# Fitting a minibinder to dihydrofolate reductase

A phenylalanine in a loop of the target offers its ring to several hydrophobic side chains of the binder. Beyond it, the site runs past a histidine and along a partly charged helix to an aspartate in another loop. The target is dihydrofolate reductase from Actinomycetaceae, and the binder has 70 residues.

Target sequence: MIWAQGHDRAIGREGGMAWHLPEDLAFFKRMTMGHPVIMGRRTWQSLGPTFQPLPGRKNIVLTRDGDFAAPGALVTASLDEAYKLARSDDADALVWIMGGAQIYEAGMALADGIVVTDVDIDVAGADAFAPMIPLDWETMDCAPDRGWHVADNGTRYRMTVYRRRRSGFDPGPLEAPELRAR

Starting binder: QSAYNMLLILLVWFLPEEIFLRANKTFYRIKGAAKDAEEFKRNFAAPLEEAIKGLPEEQKSLIRKTFESI

All structures here are predictions, and every binding outcome is computed from them rather than measured. Each candidate carries mutations in the binder and is compared with the current lead, initially the starting design.

## Helix 2 and the charged edge of the site

The first candidate is p.Lys25Arg, in binder helix 2, where the lysine forms a salt bridge with target Asp152. Predicted binding stays about the same. Arginine keeps the bridge, adding packing and a backbone hydrogen bond with the aspartate, so either basic side chain seems to serve. Lysine stays.

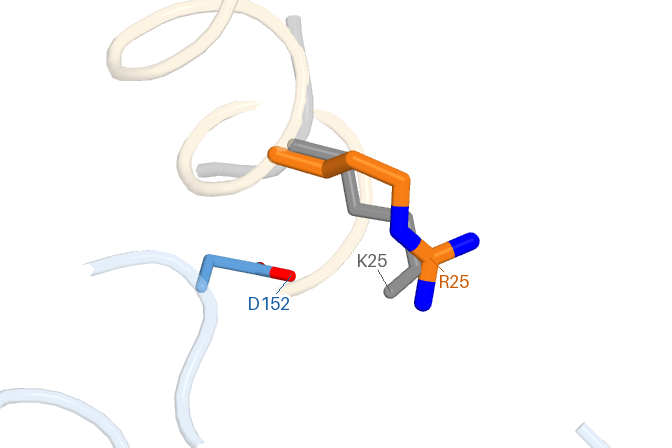
Binder p.Lys25Arg beside target Asp152, with the old side chain gray, the new one orange and the target blue. These views use one predicted model apiece and draw its polar contacts as dashes; a bond that most other predictions lack is treated as absent in the text.

Further along the helix, p.Gly32Arg replaces a glycine with no steady target contact. The modelled interaction is essentially unchanged, and glycine is retained. The arginine only grazes target Asp152, probably too loosely to matter.

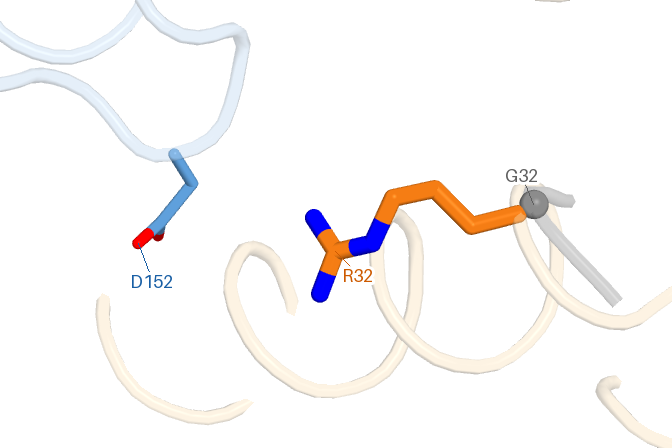
Binder p.Gly32Arg with target Asp152.

In p.Glu17Gln + p.Asn24Tyr, both positions are on helix 2. Glu17 makes a salt bridge with target Arg30, while Asn24 hydrogen-bonds to target Glu23 and Asp152. This candidate is predicted to bind far worse and is dropped. No reliable pose emerges. Glutamine lacks the charge for the bridge, and tyrosine may be too bulky between the acids, but their effects cannot be separated.

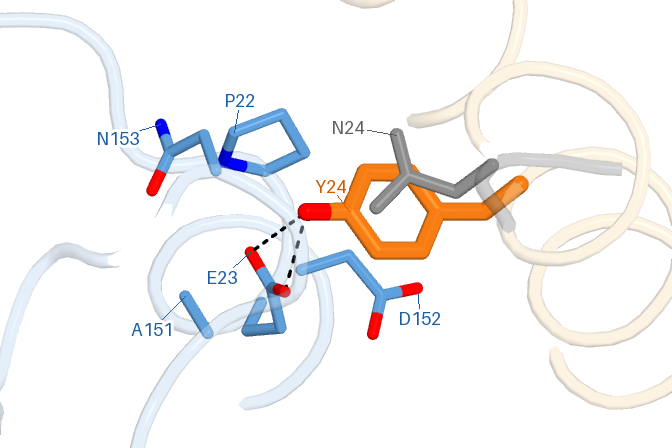
Binder p.Asn24Tyr among target Pro22, Glu23, Ala151, Asp152 and Asn153.

Next, p.Leu21Gly removes a helix 2 side chain that rests against target Leu179. Computed binding goes down, so leucine stays. Glycine merely brushes target Asp152, and new packing between binder Glu17 and target Arg30 does not compensate. Lost hydrophobic contact and glycine's poor helix propensity are both plausible causes.

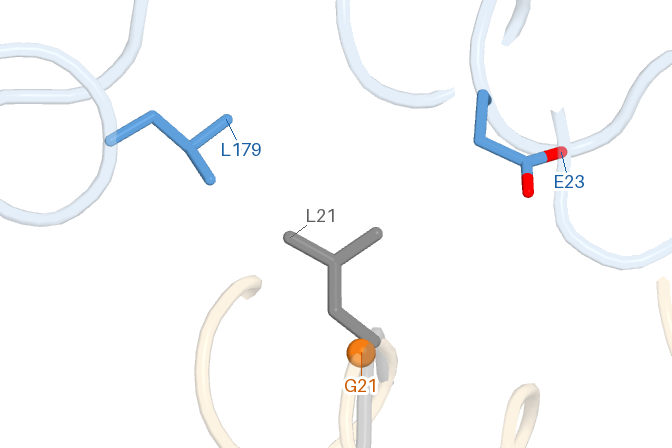
Binder p.Leu21Gly with target Glu23 and Leu179.

## Helix 1 and the hydrophobic patch

The pair p.Leu8His + p.Val12Tyr alters helix 1, where Leu8 lies against target His20 and Pro22, and Val12 against target Leu25 and Ala26. The modelled interaction gets much weaker, and neither mutation is kept. The binder cannot be placed with confidence. A polar imidazole or a large phenol could plausibly spoil this close aliphatic packing, and either or both may be responsible.

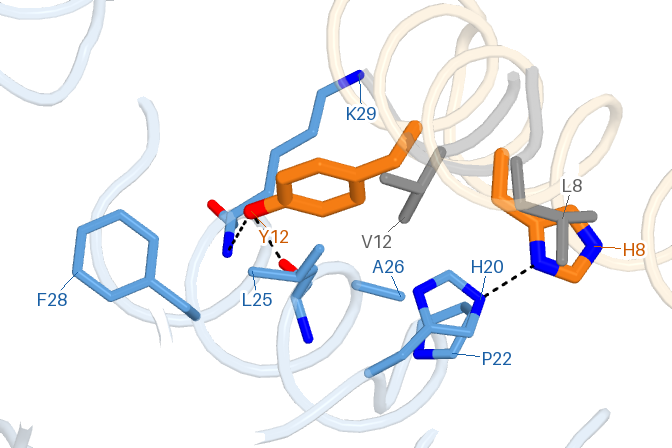
Binder p.Leu8His + p.Val12Tyr facing target His20, Pro22, Leu25, Ala26, Phe28 and Lys29.

At the end of helix 1 comes p.Trp13Phe. The tryptophan contacts target Phe28, Lys29, Phe51 and Leu54, and has a backbone hydrogen bond with Lys29. Computed binding goes up, making this the current lead. Phenylalanine keeps the hydrogen bond and the contacts with Phe51 and Leu54, gives up packing on Phe28 and Lys29, and meets target Pro55. The smaller ring presumably seats more comfortably in this patch.

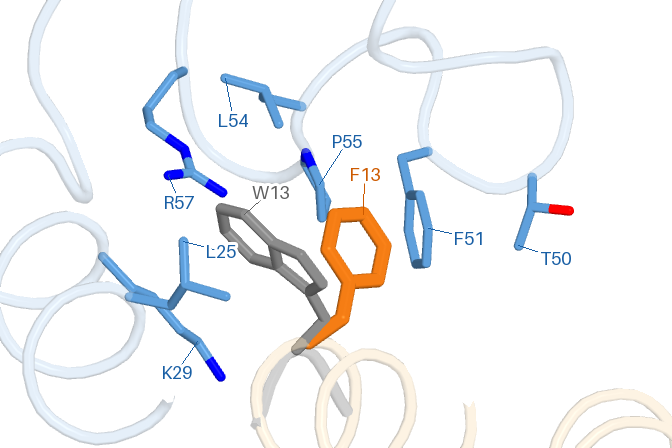
Binder p.Trp13Phe with target Leu25, Lys29, Thr50, Phe51, Leu54, Pro55 and Arg57.

Then p.Phe13Trp + p.Leu15Tyr exchanges that ring, which lies on target Phe51, Leu54 and Pro55, and alters the following loop. Both old residues make backbone hydrogen bonds with target Lys29. Predicted binding falls sharply, and the pair is discarded. There is no trustworthy pose to inspect. Since the starting design docks with tryptophan, suspicion falls on Tyr15 or on the two large rings together.

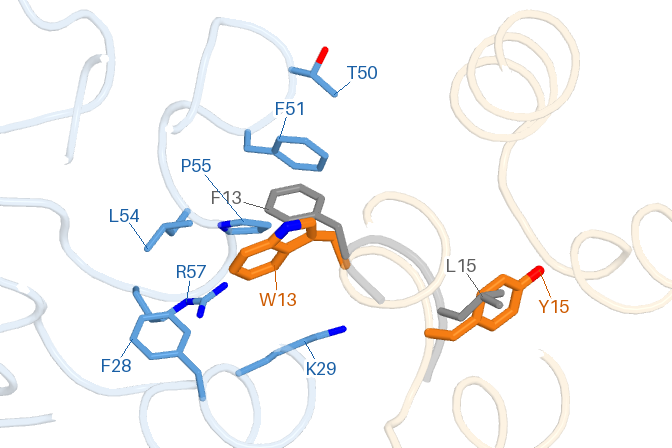
Binder p.Phe13Trp + p.Leu15Tyr near target Phe28, Lys29, Thr50, Phe51, Leu54, Pro55 and Arg57.

## The two flanks of the interface

Back on helix 2, p.Tyr28Leu replaces a ring lying against target Asp152 and Asn153. The candidate is predicted to bind much worse, so tyrosine remains. This mutation alone leaves the docking uncertain. A broad aromatic face with a polar tip probably suits this polar loop better than a shorter, branched hydrocarbon does.

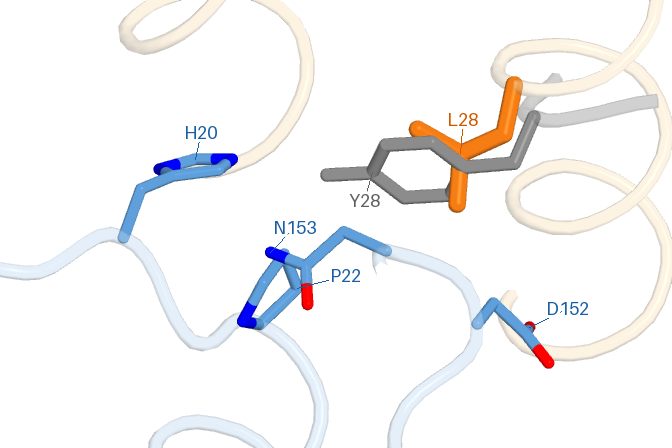
Binder p.Tyr28Leu with target His20, Pro22, Asp152 and Asn153.

With p.Leu15Met + p.Leu62Ala, the positions are the loop leucine whose backbone bonds to target Lys29 and a helix 4 leucine that skims target Thr50. The modelled interaction gets weaker, and both leucines stay. Methionine preserves the hydrogen bond, alanine has no steady contact, and binder Glu18 no longer sits close to the like charge of target Glu178. These contacts hardly explain the loss; the leucines may instead support the binder's own fold.

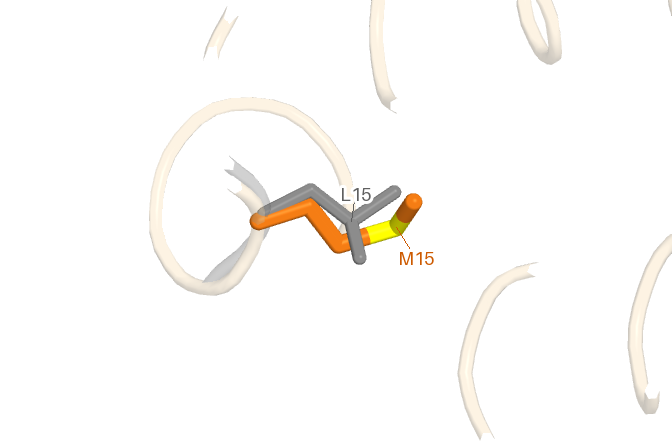
Binder p.Leu15Met, with no target residue near enough to be drawn.

## Helix 1 beside target His20

In p.Ile9Thr, the outgoing isoleucine sits against target Phe51. This candidate is predicted to bind better and becomes the current lead. Threonine still touches Phe51 and adds a hydrogen bond to target His20. Binder Asn5 also gains side-chain and backbone hydrogen bonds with His20, and binder Met6 now reaches Phe51. With both a methyl and a hydroxyl, threonine seems well matched to a spot between a nonpolar ring and a polar one.

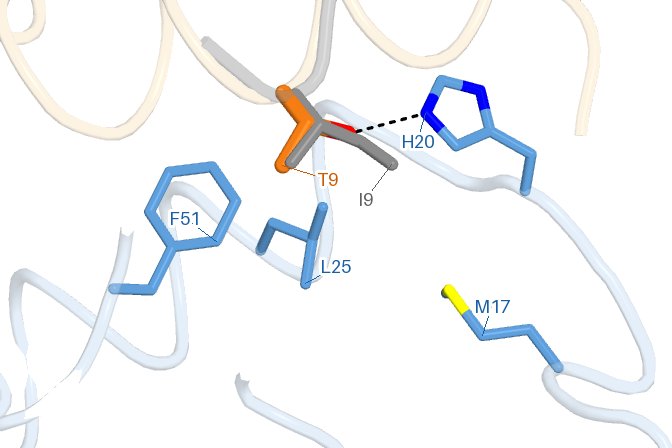
Binder p.Ile9Thr with target Met17, His20, Leu25 and Phe51.

A turn earlier, p.Asn5Glu replaces the asparagine that packs and hydrogen-bonds with target His20. Computed binding holds about level, and asparagine is kept. Glutamate retains the packing and backbone bond but loses the side-chain bond, which therefore looks dispensable.

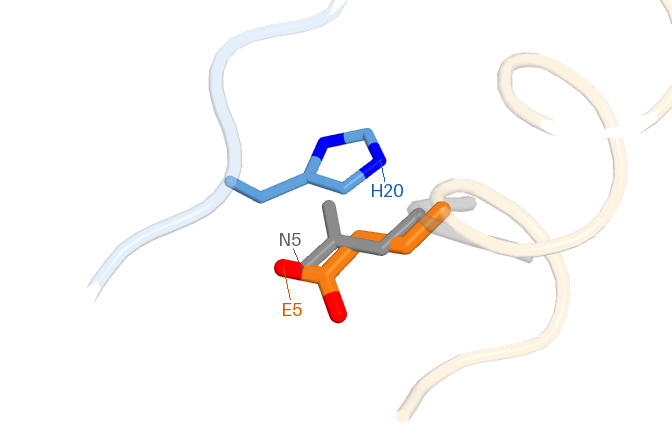
Binder p.Asn5Glu beside target His20.

## Helix 2 and the target's C-terminal end

The pair p.Glu18Arg + p.Leu21Arg changes neighbouring turns of helix 2. In the current lead, Glu18 just reaches target Glu178, and Leu21 now makes only glancing contact with target Asp152, Ala176 and Glu178. The modelled interaction gets stronger, and both mutations are carried forward. Arg18 still only grazes Glu178. Arg21 packs against target Leu179, although it approaches the like charge of target Arg30, and binder Glu17 loses its packing on Arg30. Added positive charge may suit the nearby acids, and arginine's long stem can supply nonpolar contact, but neither mutation can be credited alone.

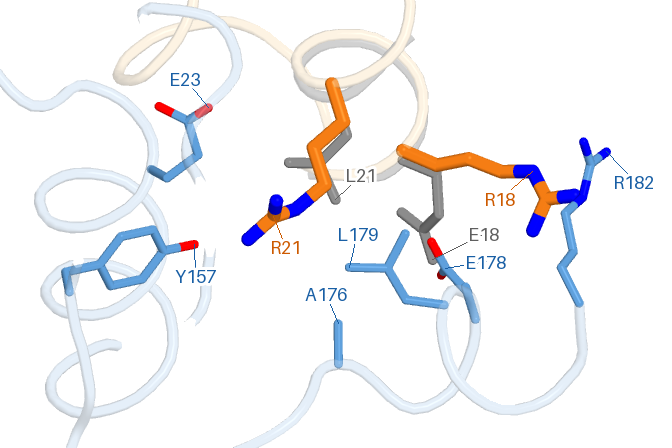
Binder p.Glu18Arg + p.Leu21Arg with target Glu23, Tyr157, Ala176, Glu178, Leu179 and Arg182.

## The polar rim

On this background, p.Asn5Glu again replaces the asparagine packed and hydrogen-bonded against target His20. Predicted binding shows no real change, so Asn5 stays. As before, packing and the backbone bond survive without the side-chain bond.

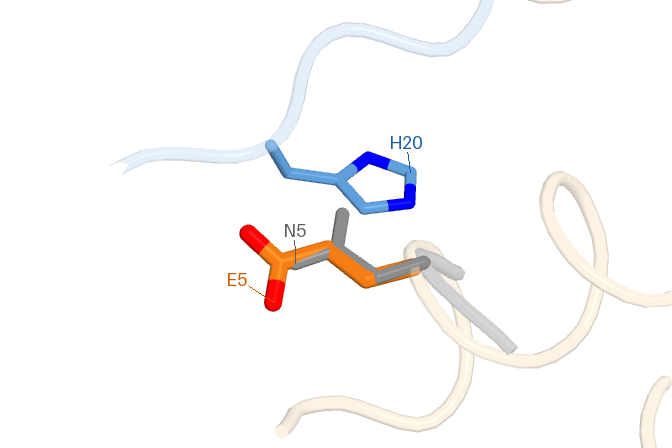
Binder p.Asn5Glu and its target neighbour His20.

Another candidate repeats p.Lys25Arg, with the lysine now making a salt bridge, a backbone hydrogen bond and packing contact with target Asp152. Computed binding is about the same, and lysine is retained. Arginine keeps the packing and backbone bond but forms no bridge this time, suggesting that the ion pair is not essential.

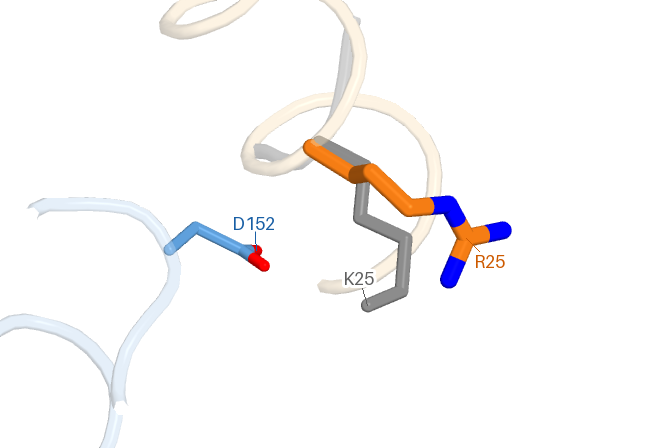
Binder p.Lys25Arg next to target Asp152.

The mutation p.Asp36Asn neutralizes a binder loop residue with no steady target contact. The modelled interaction holds steady, and the current lead stands. Asparagine makes no lasting contact either. Binder Arg21 loses its packing on target Leu179, which cautions against resting much on that contact.

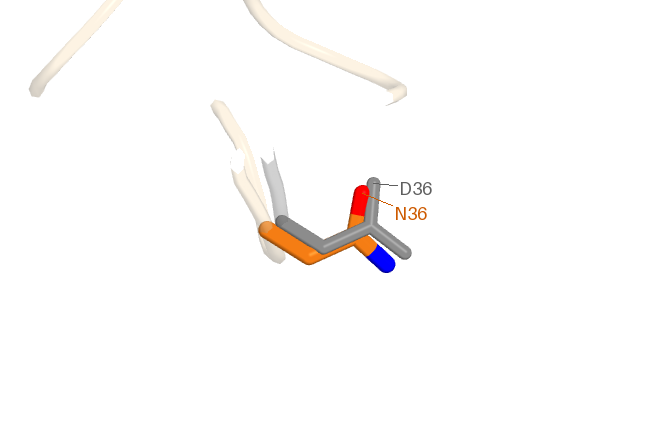
Binder p.Asp36Asn, with no target residue close enough to appear.

## The complex as a whole

The best design carries p.Ile9Thr + p.Trp13Phe + p.Glu18Arg + p.Leu21Arg. It is predicted to bind far better than the starting design, with a confidently modelled interface.

Final binder: QSAYNMLLTLLVFFLPERIFRRANKTFYRIKGAAKDAEEFKRNFAAPLEEAIKGLPEEQKSLIRKTFESI

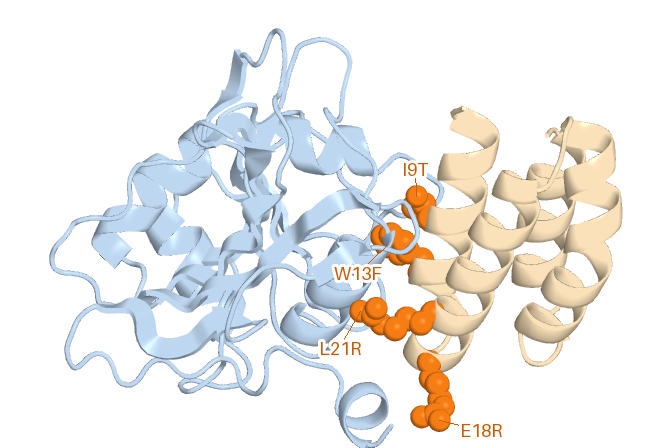
The final complex, with the target pale blue, the binder pale orange and side chains that differ from the start as orange spheres.

## What this target wants

The predictions favor a largely hydrophobic helix 1, with binder Met6, Thr9, Leu10 and Phe13 around target Phe51. Phenylalanine is preferred to tryptophan at position 13, and threonine at position 9 also engages target His20. Position 5 accepts asparagine or glutamate. Aliphatic Leu8 and Val12, with Phe20 from helix 2, cover the target surface around Pro22 and Ala26, while binder positions 12, 13 and 15 make backbone hydrogen bonds with target Lys29.

On helix 2, the models favor tyrosine at position 28 against target Asp152 and Asn153, and arginines at 18 and 21 as a pair. Lysine or arginine serves at 25. Binder Glu17, opposite target Arg30, and Asn24, between target Glu23 and Asp152, are worth preserving, though they were only changed together.

The predictions argue against glycine at binder position 21 and leucine at 28. They also disfavor the pairs that put larger rings at 8 and 12 or at 13 and 15, glutamine at 17 with tyrosine at 24, and methionine at 15 with alanine at 62. The charge changes tried at peripheral positions 32 and 36 bring no predicted gain.